Scientist: The target is a SpoU-type tRNA/rRNA methyltransferase domain-containing protein from a candidate bacterial phylum: MHREVYLIVDRVRSLYNVGSLFRTADAFGVKKIYLCGYTGAPPRKEISKVALGAEKTVPWEKRGQTWKVVEELKAQGIYVVALENNMLDRSRRSLAGAPRQERRLKPAATIDSWHPKFPLALVVGNEVNGVSDGVLKRVDAVVEIPMLGQKESLNVSVAAGVALYVLRHGK

The starting binder is a nanobody, numbered sequentially along its chain: QVQLVESGGGLVQAGGSLRLSCAASGIDFDDYYMAWYRQDPGKQRALVARISSTGGTYYDDSVKGRFTISRDNAKNTVHLQMNSLKPEDTAVYYCNAVNIAYNLDYWGQGTQVTVSS

Predicted starting complex, target first:
């Protein structure tokens, strides 16, 4: 069974997170990584320190606007799914200041009820702001990891690891 | 109430062609990716081809260049044109409709395709 998964990295700031994403992508058999926007790309010492060679085994390319990659993969009949933590970030921003203008978002499934179909692409987003609005408007679905403790979000590379594990070994 | 009804299967000699059709009712067709899967006895269904709501297509490598998926959103139909058929293409073919945002996943009853050598 060919369960092809692509990873789209939407404006991730930390090169250490990029390195971790490469290592996780290798571990779960990601076919290709799209490093989008200002996301740093190999070669960088911070990436290789964490990726431990995965940046040399997992195919990748550097791209500009993330939403263009989303449209490109959809044109190839590939489902595009965003990993979103936005509800917690919106609650936190509402408490801290002026509310953001309401956005149209796809319904979100939780990772534990998710029934993925392959091939698909998973989008992971910025460490602070999550997946960009332009991408969220264009994805086929949104999936989230429910939080049960006091913390309201996960590090992006950890969240990607949970999602990729479920994609590969869930149900 | 959702129905996916396949047609066009049958027996054909190697090298021949068949055209499968699937008529969908009870769904908002424009919101669904449509696909054809095939299944050998005792095995899991395998994706053959998929078409997005806007016409983006995906093909399994084993059928690329020989099979063409298409959809007609006005008639709520999806088709699989199968050319240069091989005995290895013998399987039950299933129409599939997916709205991944809502975890909606529907299947037809299947149609037998048999390719004789």
């Amino acid at each position: 069974m060919h369960r092809e998964v692509y990873l789209i990295v939407d404006r991730v700031r930390s090169l250490y997170n990029v390195g971790s994403l490469f290592r996780t992508a290798d571990a779960f058999g990601v076919k290709k990584i799209y490093l989008c926007g200002y996301t740093g790309a190999p070669p960088r010492k911070e990436i290789s320190k964490v990726a431990l060679g995965a940046e040399k085994t997992v195919p990748w390319e550097k791209r500009g606007q993330t939403w263009k990659v989303v449209e490109e993969l959809k044109a190839q009949g590939i489902y595009v799914v965003a990993l979103e933590n936005n509800m917690l970030d919106r609650s936190r921003r509402s408490l801290a200041g002026a509310p953001r203008q309401e956005r149209r978002l796809k319904p979100a499934a939780t990772i534990d009820s998710w029934h993925p179909k392959f091939p698909l692409a998973l989008v992971v987003g910025n460490e602070v702001n999550g997946v960009s609005d332009g991408v969220l408007k264009r994805v086929d679905a949104v999936v989230e990891i429910p939080m049960l403790g006091q913390k309201e979000s996960l590090n992006v590379s950890v969240a990607a690891g949970v999602a990729l594990y479920v994609l590969r070994h869930g149900k | 109430q959702v129905q996916l009804v396949e047609s066009g299967g049958g027996l054909v000699q190697a090298g021949g062609s068949l055209r499968l059709s699937c008529a969908a009712s009870g769904i908002d067709f424009d919101d669904y990716y449509m696909a054809w899967y095939r299944q050998d006895p005792g095995k899991q269904r395998a994706l053959v081809a998929r078409i997005s709501s806007t016409g983006g297509t995906y093909y399994d490598d084993s059928v690329k260049g020989r099979f063409t998926i298409s959809r007609d959103n006005a008639k709520n139909t999806v088709h699989l044109q199968m050319n240069s058929l091989k005995p290895e293409d013998t399987a039950v073919y299933y129409c599939n409709a997916v709205n991944i945002a809502y975890n909606l996943d529907y299947w037809g009853q299947g149609t037998q395709v048999t390719v004789s050598s």

Where do they meet?

Colleague: Everything here, structures and binding outcomes alike, is predicted rather than measured. The target site includes the helix end at Lys74 to Gln76, the adjoining Gly77, strand residues Tyr79 and Ala141, nearby Asp140, and a loop running from Ser113 to Pro119. The nanobody engages it with all three CDR loops.

Scientist: What's the verdict on Y58N, in the binder's CDR2?

Colleague: Unfavourable, with far weaker predicted binding. Tyr58 rests against the target's Gly77 and Pro119, and with asparagine the complex has no reliable placement. Glycine and proline offer surfaces that a flat ring can cover, which a short polar amide probably cannot do.

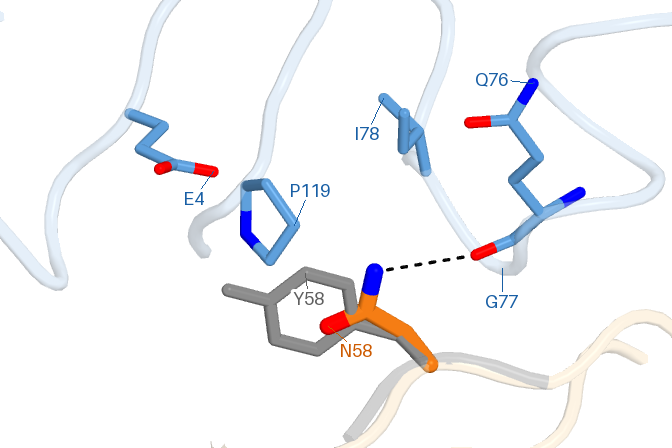
Y58N near target Gly77 and Pro119, with the old side chain gray, the new one orange and target residues blue. The close-ups each come from a single predicted structure, whose polar contacts are dashed; the discussion ignores those that don't recur across predictions.

Scientist: Where does T57W, next door, land relative to the working design?

Colleague: Far below it in the predictions. Thr57 makes a backbone-to-backbone hydrogen bond with the target's Ala75, while the tryptophan variant finds no convincing fit. Tryptophan has the same backbone groups, so its bulk may disturb the close approach that this bond requires.

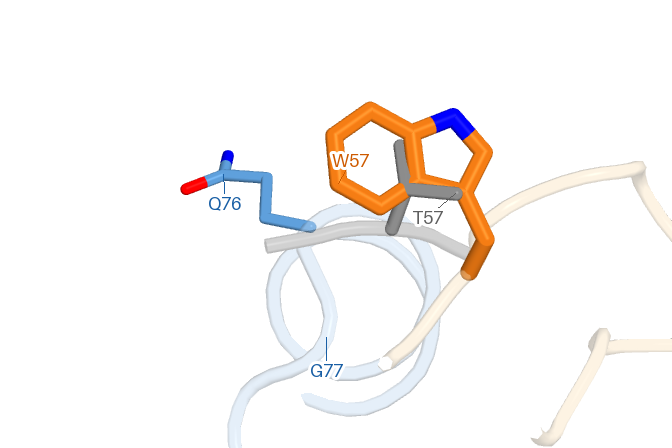
T57W beside target Gln76 and Gly77.

Scientist: After V98A, in CDR3, does binding go down?

Colleague: No, it is predicted to rise sharply, and this becomes the working design. Val98 touches the target's Tyr79 and Lys117, whereas alanine keeps only Lys117. Meanwhile the binder's Ile100 gains contacts, including a backbone hydrogen bond to target Trp114. The smaller side chain may let CDR3 settle more closely, so that losing one contact buys others.

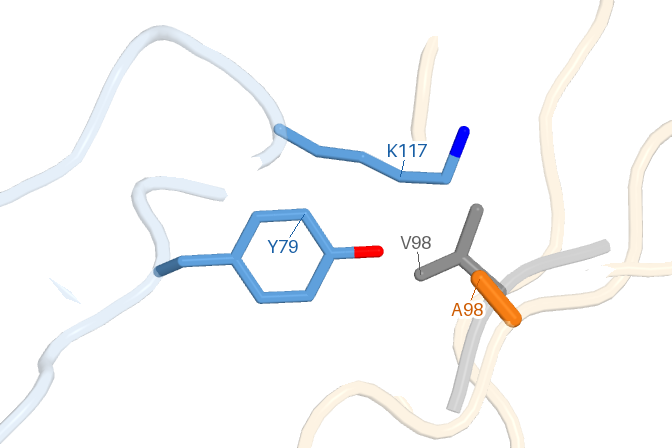
V98A with target Tyr79 and Lys117.

Scientist: Does N103G, further along CDR3, undermine what the working design does well?

Colleague: Yes, predicted binding falls steeply. Asn103 hydrogen-bonds to the backbone of the target's Ser113 and His115 and leans against Trp114. Glycine holds no lasting contact. An asparagine amide can both donate and accept hydrogen bonds, which suits exposed backbone, and removing it likely releases an anchor.

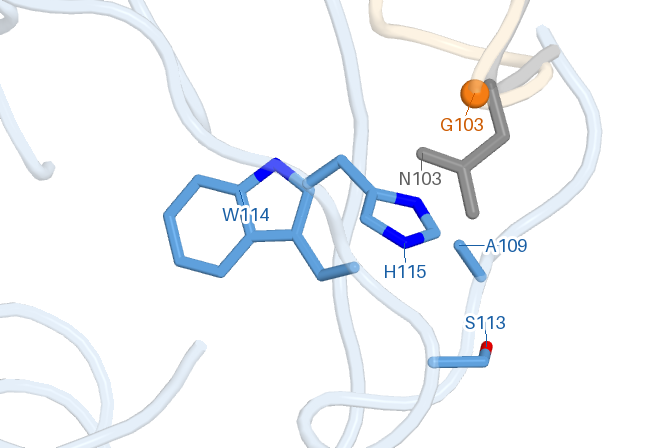
N103G beside target Ser113, Trp114 and His115.

Scientist: What's the verdict on I100N, also in CDR3?

Colleague: Strongly unfavourable for predicted binding. Ile100 nestles among the target's Tyr79, Trp114, Lys117, Asp140 and Ala141, with that backbone bond to Trp114. Asparagine leaves the binding arrangement uncertain. It is similar in size but polar, and presumably suits the aromatic rings and the hydrocarbon stem of lysine poorly.

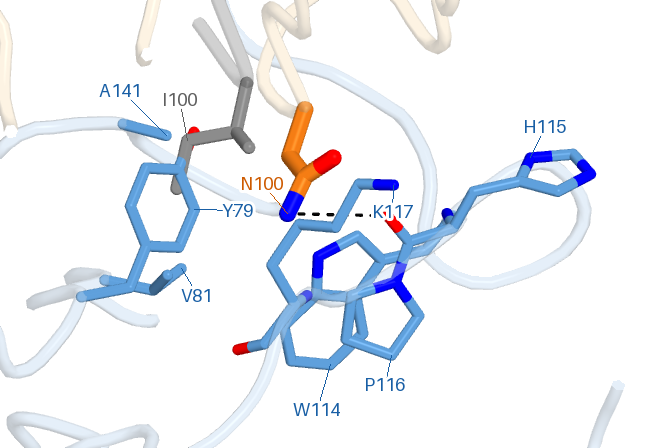
I100N among target Tyr79, Trp114, Lys117 and Ala141.

Scientist: Where does I100F land against the working design?

Colleague: Far below it, as modelled. Phenylalanine touches the target's Tyr79 and Lys117 and makes a backbone hydrogen bond to Tyr79, but gives up Trp114, Asp140 and Ala141. The binder's Arg50 also loses its contact with Tyr79. Being hydrophobic is apparently not enough: the large, rigid ring seems to shift the surrounding interface.

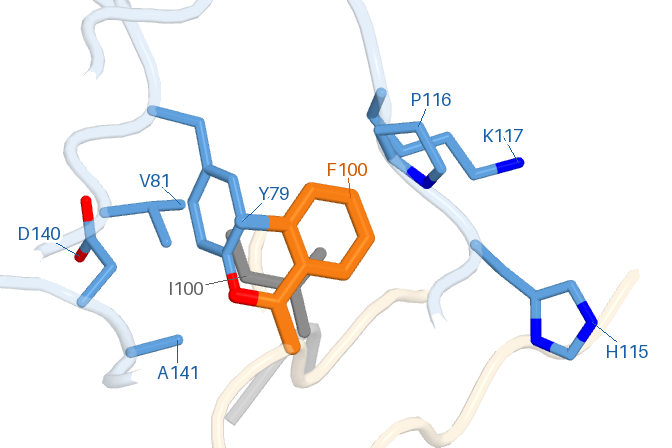
I100F with target Tyr79, Lys117, Asp140 and Ala141.

Scientist: Does binding drop after Y33L, in CDR1?

Colleague: Yes, by a wide predicted margin. Tyr33 lies against the target's Tyr79 and Asp140 and hydrogen-bonds to the aspartate. With leucine, no dependable docking emerges. Leucine stays hydrophobic but has neither ring nor hydroxyl, and either loss could matter beside this aromatic and acidic pair.

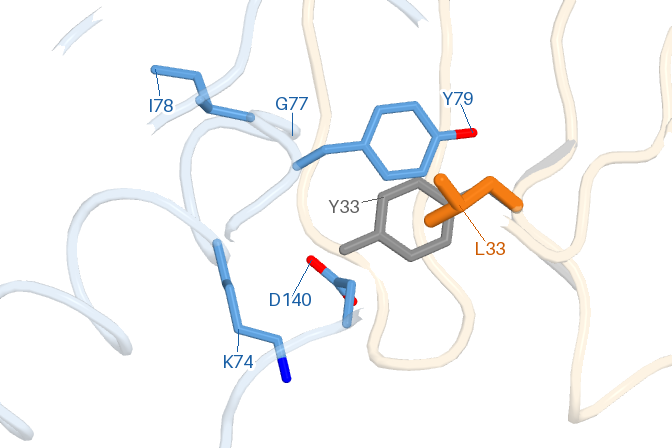
Y33L laid onto the earlier design's pose, near target Tyr79 and Asp140.

Scientist: Does G56F, in CDR2, undercut the working design?

Colleague: Yes, it is predicted to bind far more weakly. Gly56 only grazes the target's Lys74, Ala75 and Gly77, and the phenylalanine variant has no well-defined position on the target. A light contact need not mean spare room. The ring may crowd the helix end, or the loop may need a backbone shape that glycine adopts most easily.

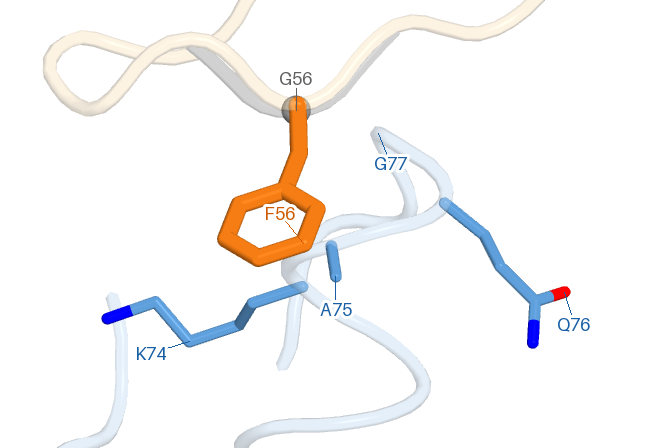
G56F laid onto the earlier design's pose, by target Lys74, Ala75 and Gly77.

Scientist: What's the verdict on N103M?

Colleague: Unfavourable, with a large predicted loss. In place of Asn103's hydrogen bonds to the target's Ser113 and His115, there is no trustworthy interface to inspect. Methionine could in principle lie against Trp114, but it lacks the amide. Together with glycine, this suggests that the position needs polar bonding more than mere filling.

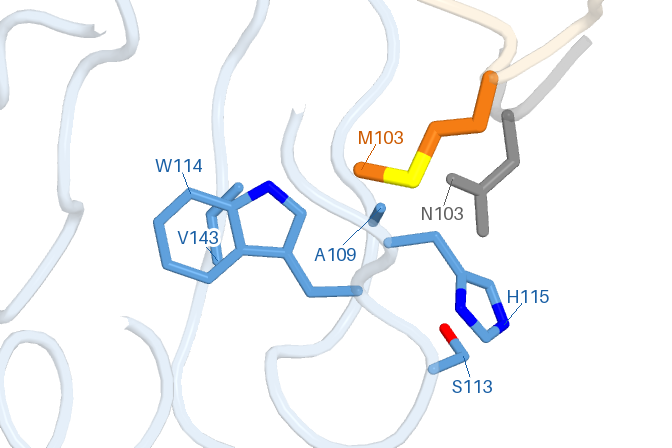
N103M near target Ser113, Trp114 and His115.

Scientist: Where does Y33P come out beside the working design?

Colleague: Far below it in predicted binding. Tyr33's contacts with the target's Tyr79 and Asp140 give way to an unresolved fit. Like leucine, proline cannot supply an aromatic face or a hydroxyl for the aspartate. It also restricts the backbone, which may distort CDR1.

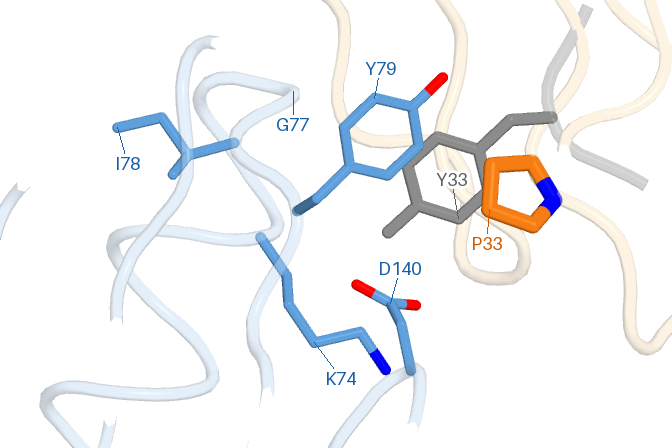
Y33P near target Tyr79 and Asp140.

Scientist: After I100L, does binding weaken?

Colleague: No, it is predicted to stay about level, and the working design keeps isoleucine. Leucine retains the target's Tyr79, Trp114 and Lys117, along with the backbone bond to Trp114. It trades Asp140 and Ala141 for Pro116 and a backbone bond to Tyr79. Set beside asparagine and phenylalanine, this points to a medium-sized aliphatic side chain, with some freedom in where it branches.

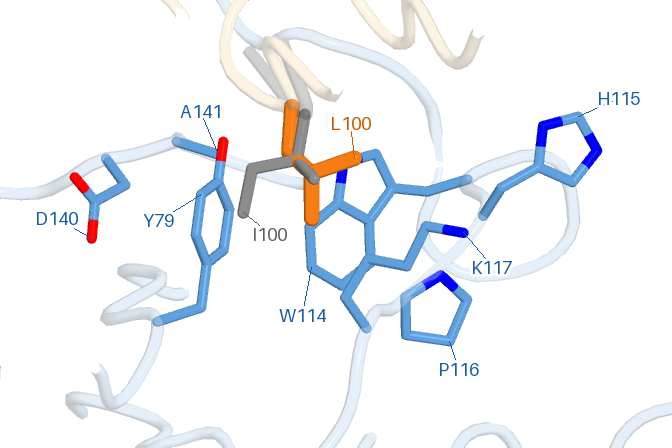
I100L among target Tyr79, Trp114, Pro116 and Lys117.

Scientist: Does D105I, late in CDR3, erode the working design's hold?

Colleague: Yes, severely, according to the prediction. Asp105 forms a salt bridge with the target's Lys117, and the isoleucine variant yields no credible complex. A hydrocarbon side chain cannot pair with lysine's positive tip, so the lost charge is the likely cause.

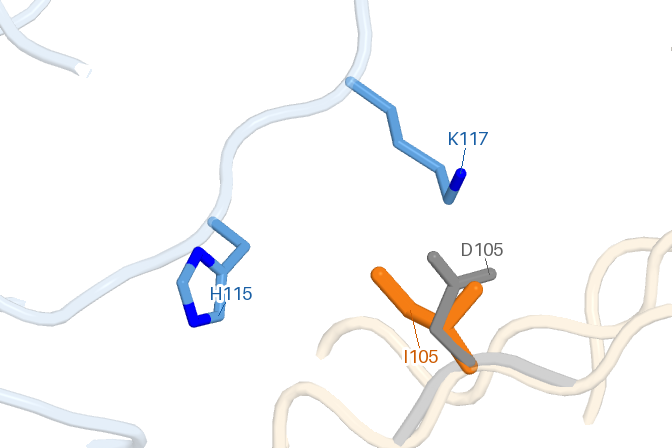
D105I laid onto the earlier design's pose, near target His115 and Lys117.

Scientist: And the verdict on N103Y?

Colleague: Unfavourable, with much weaker binding expected. Asn103 sits close enough to bond with the target's backbone at Ser113 and His115, but with tyrosine the placement is in doubt. Tyrosine can hydrogen-bond too, yet its hydroxyl lies at the far end of a bulky ring. Across glycine, methionine and tyrosine, the common loss is a compact amide at the appropriate reach.

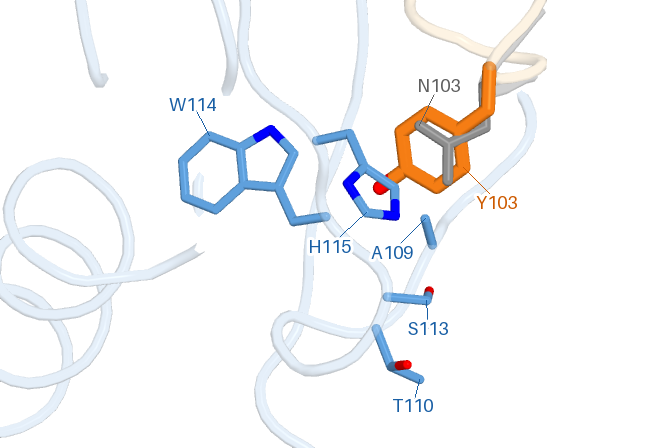
N103Y beside target Ser113, Trp114 and His115.

Scientist: Where does N96D, at the base of CDR3, land relative to the working design?

Colleague: Above it in predicted binding, so it joins V98A in the working design. Asn96 just brushes the target's Lys117, whereas aspartate forms a salt bridge with it. The shape hardly changes, which makes the added negative charge the probable reason. That lysine now has two acidic partners on the binder, Asp96 and Asp105.

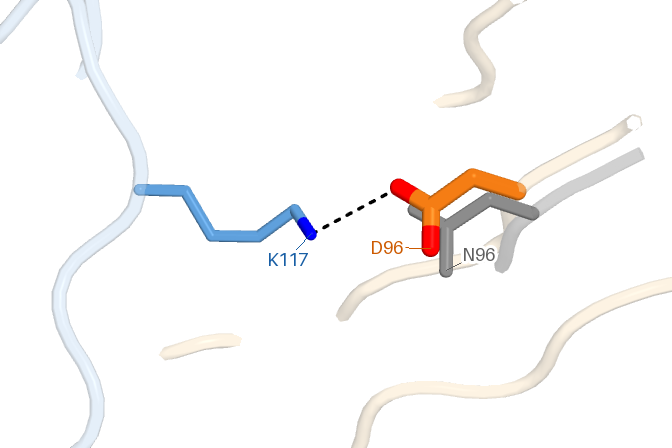
N96D with target Lys117.

Scientist: With Asp96 in place, does binding go down after Y33L?

Colleague: Yes, the predicted drop is again large. Tyr33 still meets the target's Tyr79 and hydrogen-bonds to Asp140, and leucine again leaves the docking unsettled. The added salt bridge does not appear to compensate for losing this ring and hydroxyl.

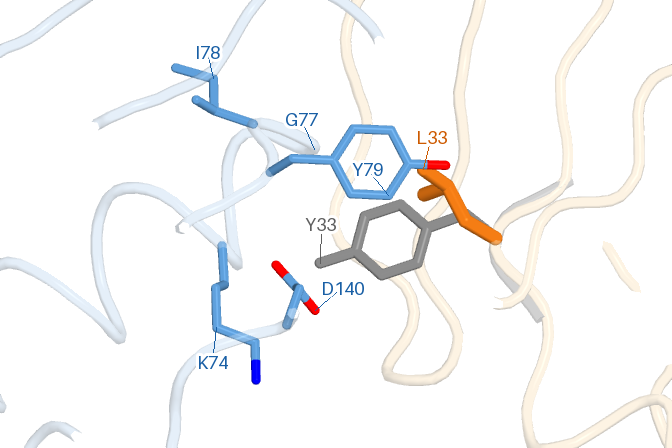
Y33L laid onto the earlier design's pose, beside target Tyr79 and Asp140.

Scientist: Does R50D, in CDR2, undermine the working design?

Colleague: Yes, predicted binding is far weaker. Arg50 hydrogen-bonds to the target's backbone at Gly77, Phe118 and Pro119 and lies along Tyr79. The aspartate variant reaches no secure arrangement. Arginine is long and can donate to several backbone carbonyls at once, while short, negative aspartate can do neither job. An acid apparently helps only where it has a suitable partner.

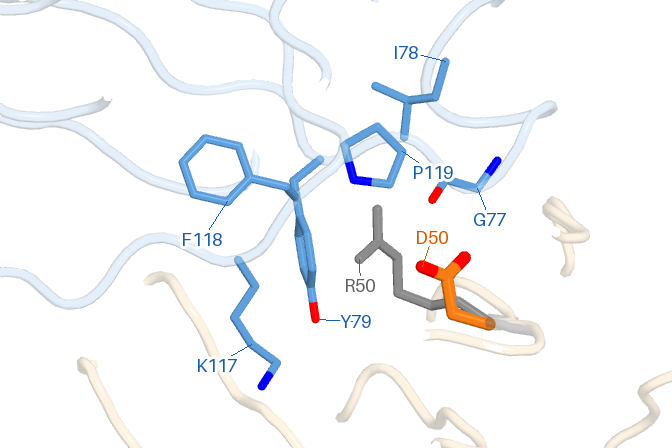
R50D near target Gly77, Tyr79, Phe118 and Pro119.

Scientist: Which design comes out best overall?

Colleague: The one carrying V98A+N96D, predicted to bind far better than the start, with a confidently modelled interface: QVQLVESGGGLVQAGGSLRLSCAASGIDFDDYYMAWYRQDPGKQRALVARISSTGGTYYDDSVKGRFTISRDNAKNTVHLQMNSLKPEDTAVYYCDAANIAYNLDYWGQGTQVTVSS

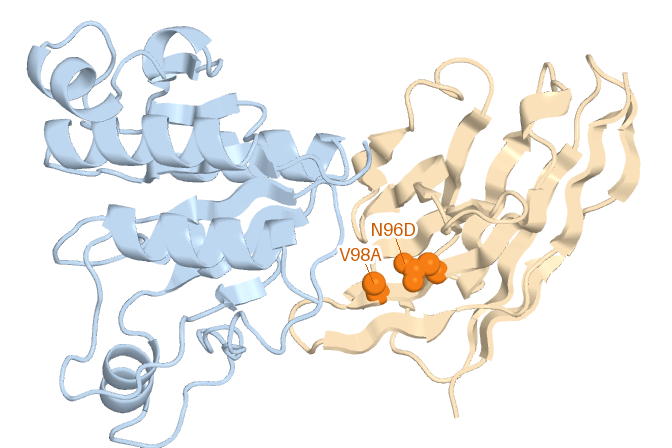
The whole final complex, target pale blue and binder pale orange, with the side chains that differ from the start as orange spheres.

Scientist: So what does this target want from a binder?

Colleague: The predictions favour a close-fitting CDR3 around the target's Tyr79, Trp114 and Lys117. That means a small alanine at binder position 98, isoleucine or leucine at 100, and aspartates at 96 and 105 to pair with the lysine. They also favour side chains that reach the target's exposed backbone: Asn103 for Ser113 and His115, and Arg50 for Gly77, Phe118 and Pro119.

Aromatic rings are preferred at Tyr33, facing the target's Tyr79 and Asp140, and at Tyr58, covering Gly77 and Pro119. The binder's Tyr102 touches target Pro107, but no step tests it.

The models argue against large rings at binder positions 56, 57, 100 and 103, a polar amide at 58 or 100, and an acid at 50. They likewise discourage giving up the tyrosine at 33, the amide at 103 or the negative charge at 105.